# Nanobody variants against ribosome-binding factor A

The target is ribosome-binding factor A from Candidatus Hakubella thermalkaliphila: MVRVKSIRVQRLEETIKEELSQLLHQKIKDPRIGFVTITDVELSPDLRRAVIFITIMGDDEEKEKTMAGLKSALGFLRGELDQRLKLKCSPALEFNLDRSIDKGLRIASLLKEIDRE

Starting nanobody, numbered sequentially: QVQLVESGGGLVQAGGSLRLSCAASGFPSDPFGMAWYRQAPGKEREWVAAIRFIGGVKRYADSVKGRFTISRDNAKNTVYLQMNSLKPEDTAVYYCNVLGKGPDGRIGNYWGQGTQVTVSA

Backbone model:
């Protein structure tokens, strides 16, 4: 059953997605981190945790290296997010692979979304 | 308006070389990274090489390591793929992909129209 989210929560999730994407691609130089895309953000109901869904280009080895680099960057990312959102206590972050999206499928989904409009 | 312009494709004999270019424009801020993909007839699109702009991290698919080199010109948001020691199995349409923030403020992957590379035996 899908939980109904408030408009405020949905907007916060989108803001977190955009800010984390910028931080990841502008501030994190860890050589283990390859080509990563954030696909979705889900906040817990109490706003204390955020699950960050990602896709990673590459084979399983590249995905493991990238996940390790992202895990080592969690504290930095959370601290930077606090400053950008001006929150007293930002959510704890967790990265999960988004298995439903690879590069080809994601492009096809985006094209279909455009056609519906 | 975001534009990706691929160039440098063509017909080449096995053992030869080509250099592909992808110039990105219309992004309100610098892109985050660029990648090359290829798709042969009847096959799925596959990743070839990528460069993540921060830190300069480069990655290659196993099938092209040692033969292909990705590089970029920071001043022009242009990425190159130097393809050496080409083989008939490298024949494909090569696509440029740019990860960045578009004019709508959303981060996404942007694709070029592709450039044909044909390697004859």
């Amino acid at each position: 059953m899908v939980r109904v989210k408030s408009i405020r929560v949905q907007r916060l999730e989108e803001t977190i997605k955009e800010e984390l994407s910028q931080l990841l691609h502008q501030k994190i130089k860890d050589p283990r981190i390859g080509f990563v895309t954030i696909t979705d953000v889900e906040l817990s109901p109490d706003l204390r945790r955020a699950v960050i869904f990602i896709t990673i280009m590459g084979d399983d080895e590249e995905k493991e290296k990238t996940m390790a680099g992202l895990k080592s960057a969690l504290g930095f990312l959370r601290g930077e997010l606090d400053q950008r959102l001006k929150l007293k206590c930002s959510p704890a972050l967790e990265f999960n692979l988004d298995r439903s999206i690879d590069k080809g499928l994601r492009i096809a989904s985006l094209l279909k979304e455009i056609d519906r409009e | 308006q975001v534009q990706l312009v691929e160039s440098g494709g063509g017909l080449v004999q096995a053992g030869g070389s080509l250099r592909l270019s992808c110039a990105a424009s219309g992004f309100p801020s610098d892109p985050f990274g660029m990648a090359w993909y290829r798709q042969a007839p009847g096959k799925e699109r596959e990743w070839v090489a990528a460069i993540r702009f921060i830190g300069g991290v480069k990655r290659y698919a196993d099938s092209v390591k040692g033969r292909f080199t990705i590089s970029r010109d920071n001043a022009k948001n242009t990425v190159y793929l130097q393809m050496n020691s080409l083989k008939p199995e490298d024949t494909a349409v090569y696509y440029c992909n740019v990860l960045g923030k578009g004019p709508d403020g959303r981060i996404g992957n942007y694709w070029g129209q592709g450039t044909q590379v044909t390697v004859s035996a």

All structures and binding outcomes here are computed predictions, not measurements.

## p.Arg52Asn

What happens when the binder's CDR2 takes p.Arg52Asn?

Result: The replacement is predicted to weaken binding. Arg52 hydrogen-bonds to the backbone of target Leu24 and Ile28 and rests against target Ile33. The variant cannot be placed reliably, and asparagine is probably too short to reach that backbone. The starting sequence remains the best design so far.

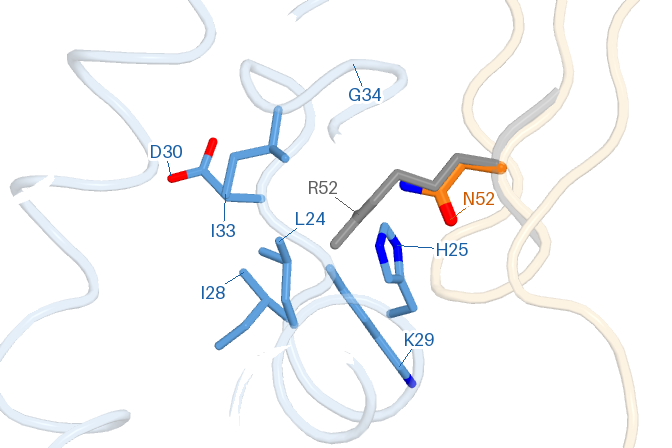
p.Arg52Asn on the earlier pose near target Leu24 and Ile28, with the old side chain gray, the new one orange and target residues blue. Throughout, dashed lines are the polar contacts of just the one model drawn; only those that persist from model to model count as bonds in the text.

## p.Phe32Trp

How does p.Phe32Trp in CDR1 fare?

Result: Predicted binding is about unchanged, so Phe32 stays. Phenylalanine lies against the target helix at His25 and Gln26. The larger tryptophan also reaches Ser21 and Gln22, but binder Ile107 loses its backbone hydrogen bond to target Glu18, perhaps canceling the benefit.

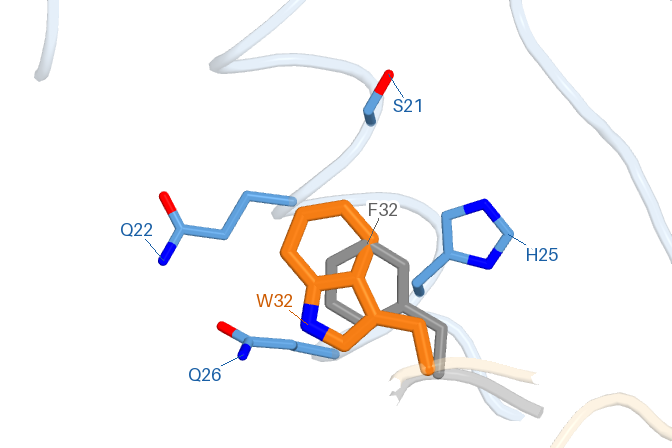
p.Phe32Trp beside target Ser21, Gln22, His25 and Gln26.

## p.Ile107Gly

What does p.Ile107Gly do in CDR3?

Result: It comes out behind in the prediction, with an uncertain pose. Ile107 covers target Ser21 and Gln22 while its backbone bonds to Glu18. Glycine removes that cover and may loosen the loop.

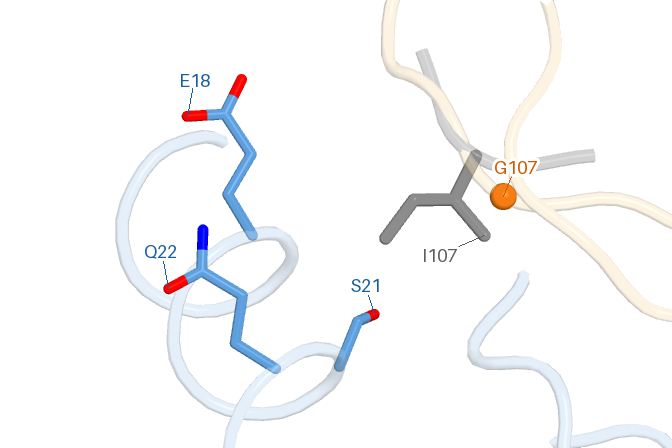
p.Ile107Gly near target Glu18, Ser21 and Gln22.

## p.Ile54Gln

And p.Ile54Gln in CDR2?

Result: This is predicted to diminish binding. Ile54 nestles against target His25, Gln26, Lys27 and Lys29, where a helix gives way to a loop. Glutamine yields no dependable pose, suggesting that a nonpolar side chain better suits the carbon-rich stems of these residues.

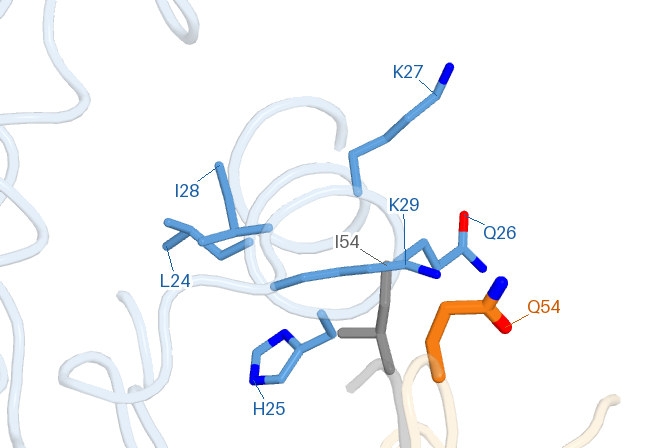
p.Ile54Gln beside target residues Leu24 to Lys29.

## p.Arg52Tyr and p.Leu99Ile

What follows from pairing p.Arg52Tyr with p.Leu99Ile?

Result: The variant is inferior by the score, and its placement is unclear. Tyrosine lacks the arginine group that bonds to the target backbone, while isoleucine reshapes the CDR3 side chain touching target His25 and Phe35. Either could be responsible.

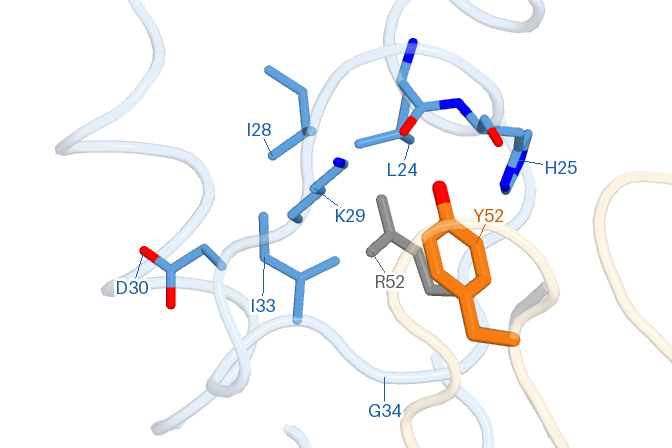
p.Arg52Tyr on the earlier pose near target Leu24, Ile28 and Ile33.

## p.Phe32Gln and p.Arg52Met

How do p.Phe32Gln and p.Arg52Met perform together?

Result: They are predicted to weaken binding, and no trustworthy pose emerges. Glutamine removes the ring lying against target His25 and Gln26. Methionine is long, but its side chain cannot donate arginine's hydrogen bonds. The two effects cannot be separated.

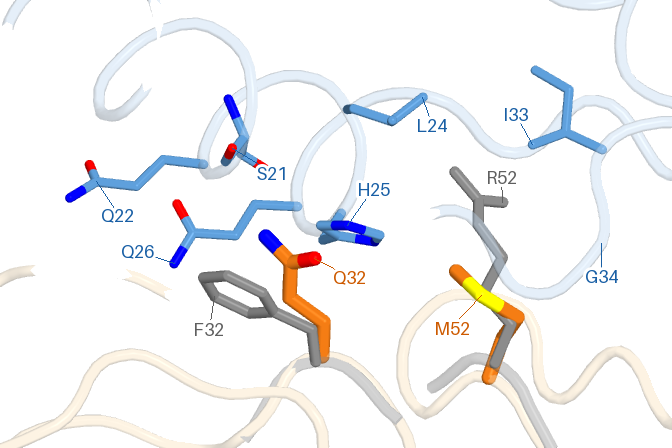
p.Phe32Gln and p.Arg52Met on the earlier pose near target Leu24, His25, Gln26 and Ile33.

## p.Leu99Asn and p.Lys101Thr

What about p.Leu99Asn with p.Lys101Thr in CDR3?

Result: The pair comes out behind in the prediction, without a settled pose. Leu99 meets the rings of target His25 and Phe35, whereas Lys101 only grazes target Gln22. Losing the nonpolar leucine seems the likelier cause, though this variant does not isolate it.

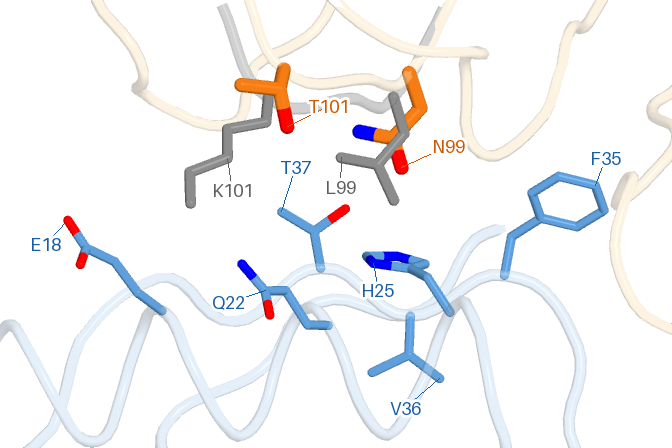
p.Leu99Asn and p.Lys101Thr near target Gln22, His25 and Phe35.

## p.Leu99Val

What is the effect of p.Leu99Val alone?

Result: It is predicted to diminish binding and leaves the pose in doubt. Valine is nonpolar but shorter than leucine, so spanning target His25 and Phe35 seems to require reach as well as hydrophobicity.

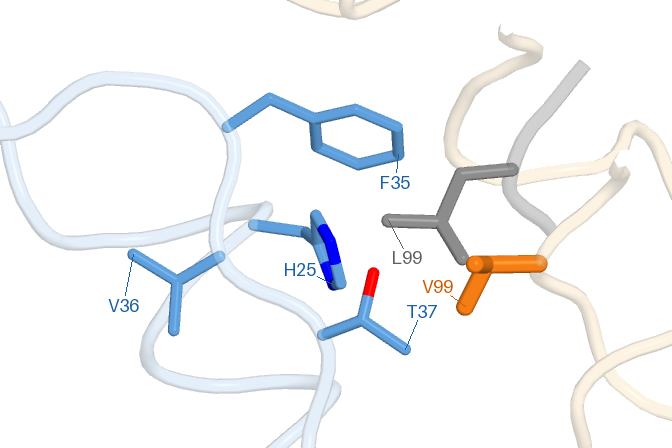
p.Leu99Val beside target His25 and Phe35.

## p.Ile54Thr and p.Asn97Gly

Where does p.Ile54Thr with p.Asn97Gly land?

Result: This variant is inferior by the score and has no reliable placement. Threonine offers less nonpolar surface to the target stretch from His25 to Lys29. Asn97 has no consistent target contact, but glycine there could unsettle the base of CDR3.

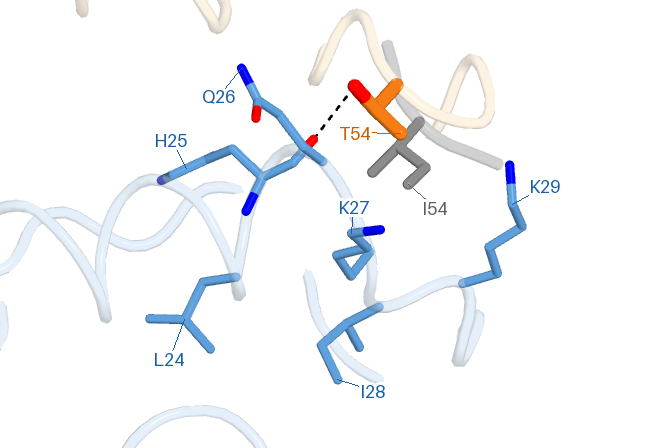
p.Ile54Thr beside target residues Leu24 to Lys29.

## p.Lys101Pro and p.Asn109His

What comes of p.Lys101Pro and p.Asn109His in CDR3?

Result: The pair is predicted to boost binding and gives the best design so far. Asn109 only brushes Thr37 on a target strand, whereas histidine hydrogen-bonds to it and lies against both it and Phe35. Binder Ala35 also gains contact with target Phe35, although binder Ile107 loses its bond to Glu18. Pro101 makes no lasting target contact but might stiffen the loop, so the credit cannot be divided.

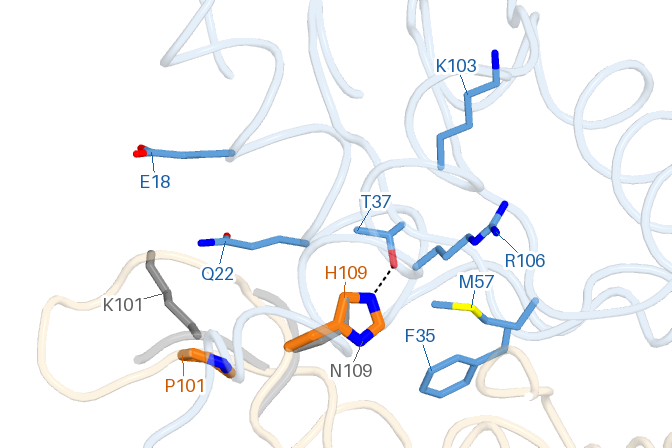
p.Lys101Pro and p.Asn109His near target Gln22, Phe35 and Thr37.

## p.Arg52His

How does this design respond to p.Arg52His?

Result: The replacement is predicted to weaken binding greatly, and the pose becomes uncertain. Histidine can donate hydrogen bonds but, like asparagine, probably falls short of the backbone of target Leu24 and Ile28.

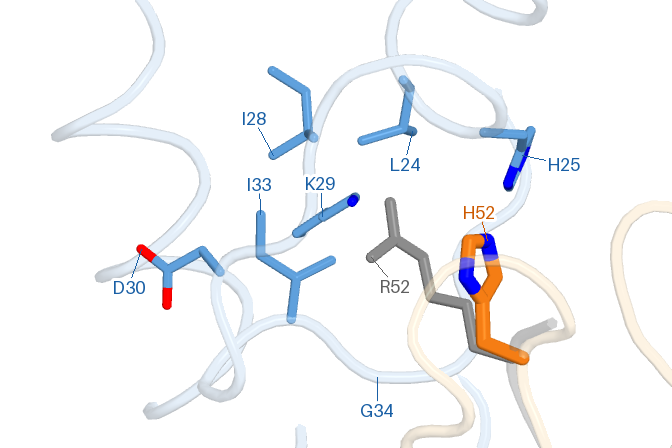
p.Arg52His on the earlier pose near target Leu24, Ile28 and Ile33.

## p.Met34Ala and p.Arg106Lys

What changes with p.Met34Ala in CDR1 and p.Arg106Lys in CDR3?

Result: The variant is superior by the score, and both replacements are kept. Before and after, binder position 34 only skims target Phe35, and position 106 only skims target Glu18. The contacts do not explain the gain.

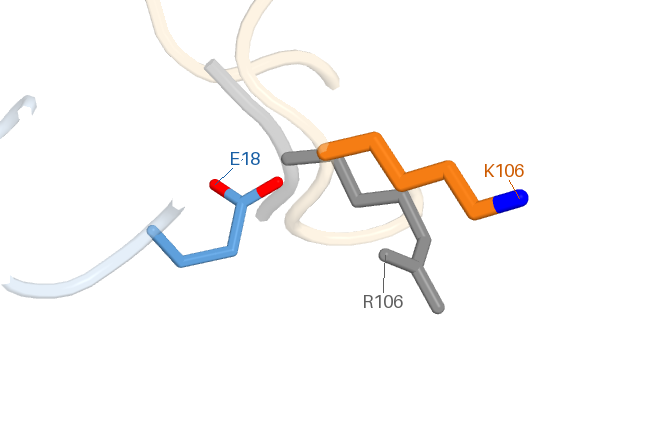
p.Arg106Lys near target Glu18.

## p.Phe32Ala and p.Ile54Ser

What is the outcome of p.Phe32Ala plus p.Ile54Ser?

Result: The variant comes out far behind in the prediction and cannot be positioned with confidence. In the best design so far, Phe32 touches target Gln22 and His25, and Ile54 runs along His25 to Lys29. Shrinking both probably strips away much of the packing around the helix end.

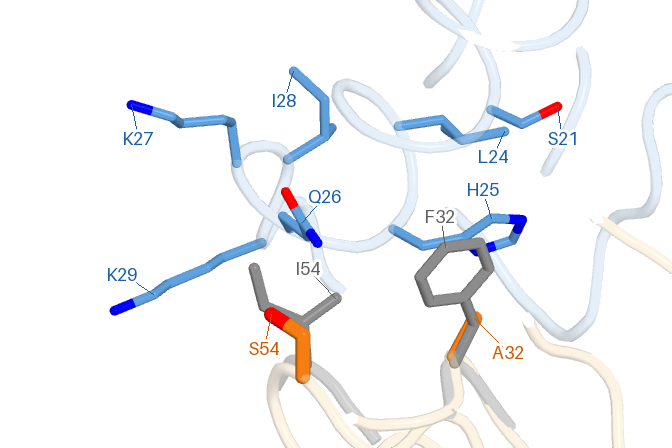
p.Phe32Ala and p.Ile54Ser on the earlier pose near target residues Leu24 to Lys29.

## p.His109Ser

What does p.His109Ser do?

Result: It is predicted to diminish binding sharply. Serine keeps neither histidine's packing with target Phe35 and Thr37 nor its hydrogen bond, and the pose shifts. Binder Ala50 gains target Met57, but binder Ile54 loses Lys27 and binder Arg59 loses its bond to the Pro31 backbone. His109 thus appears to steady the wider interface.

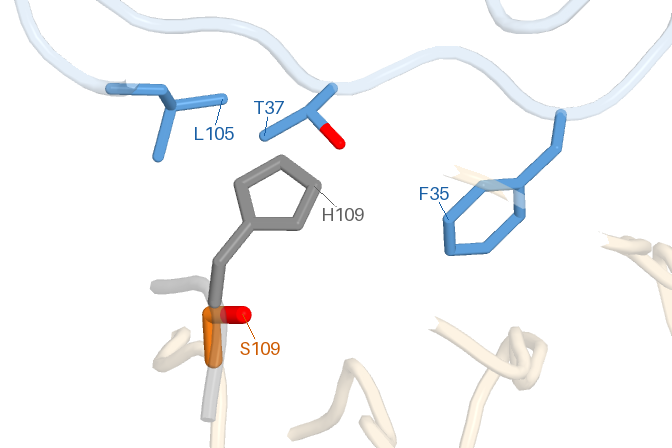
p.His109Ser near target Phe35, Thr37 and Leu105.

## p.Leu99Asp

How does p.Leu99Asp affect the design?

Result: It is predicted to weaken binding severely, leaving no credible pose. Aspartate puts a short, charged side chain where leucine meets target His25 and Phe35. Lost packing and the cost of burying a charge probably both count.

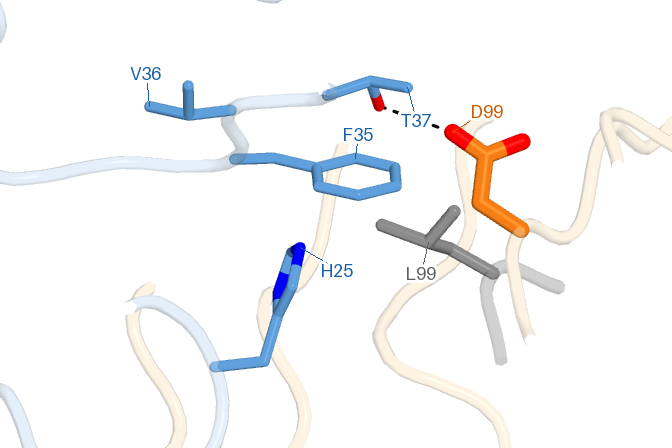
p.Leu99Asp beside target His25 and Phe35.

## p.Ile54Val and p.Val57Ile

What if CDR2 takes p.Ile54Val and p.Val57Ile?

Result: The variant is markedly inferior by the score. Val54 holds target Gln26 and Lys29 but lets go of His25, Lys27 and Ile28, while Ile57 touches target Pro31 just as valine does. Binder Arg52 gains a bond to the target Ile33 backbone, and binder Glu44 loses a salt bridge to target Arg106. Reduced packing at position 54 is a plausible cause, though not an isolated one.

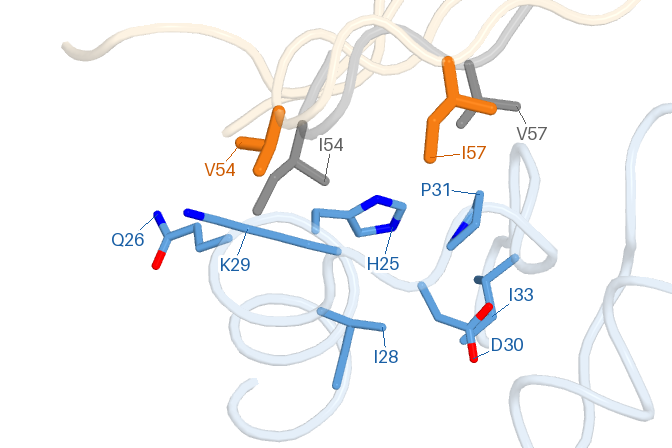
p.Ile54Val and p.Val57Ile near target Gln26, Lys29 and Pro31.

## p.Ala35Val

What does p.Ala35Val do in CDR1?

Result: It is predicted to strengthen binding and is carried forward. Alanine touches only target Phe35, while valine also reaches Met57. Binder Ala50 and Val57 gain target Met57 and Gly34, respectively. Filling this nonpolar patch seems to outweigh losing the bonds from binder Glu44 to target Arg106 and from binder Arg59 to the target Pro31 backbone.

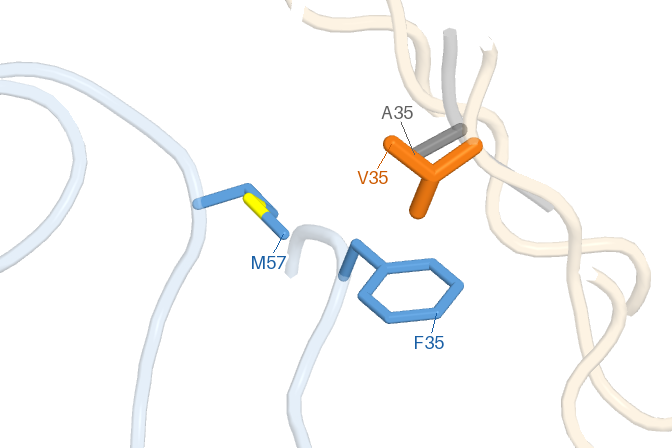
p.Ala35Val beside target Phe35 and Met57.

## p.Gly55Asn

How does p.Gly55Asn in CDR2 turn out?

Result: It comes out ahead in the prediction and is kept. Glycine hardly meets target Lys29, whereas asparagine rests against it and hydrogen-bonds to the backbone of Asp30 and Ile33, probably securing that loop. Binder Phe32 and Arg52 gain target Gln26 and Phe35, respectively. Binder Arg59 trades its salt bridge with target Glu62 for a bond to the Arg32 backbone.

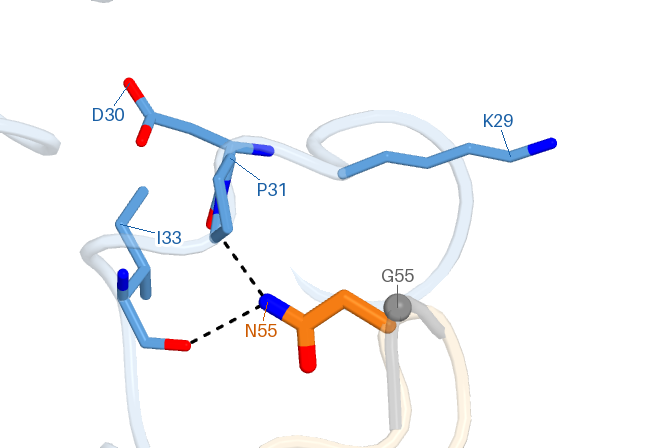
p.Gly55Asn beside target Lys29, Asp30, Pro31 and Ile33.

## The final design

The best design overall carries p.Met34Ala, p.Ala35Val, p.Gly55Asn, p.Lys101Pro, p.Arg106Lys and p.Asn109His. It comes out far ahead of the start in the prediction, with a confidently modelled interface.

Final sequence: QVQLVESGGGLVQAGGSLRLSCAASGFPSDPFGAVWYRQAPGKEREWVAAIRFINGVKRYADSVKGRFTISRDNAKNTVYLQMNSLKPEDTAVYYCNVLGPGPDGKIGHYWGQGTQVTVSA

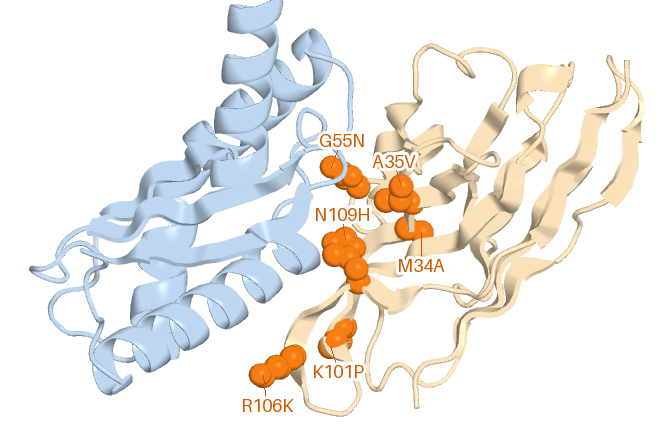
The final complex, with the target pale blue, the binder pale orange and side chains that differ from the start as orange spheres.

## What does this target want from a binder?

The predictions favor hydrogen bonds to the target backbone between Leu24 and Ile33, supplied by a long arginine at binder position 52 and an asparagine at 55. Along the target helix, they favor an aromatic ring at binder position 32 and isoleucine at 54 and 107. Around target Phe35, they favor leucine at binder position 99, valine at 35 reaching Met57, and histidine at 109 bonding to Thr37.

They disfavor replacing Arg52, putting shorter or polar side chains at 54 or 99, and shrinking 107 or 109. Extra bulk is no guarantee either, since tryptophan at 32 adds contacts without a predicted gain.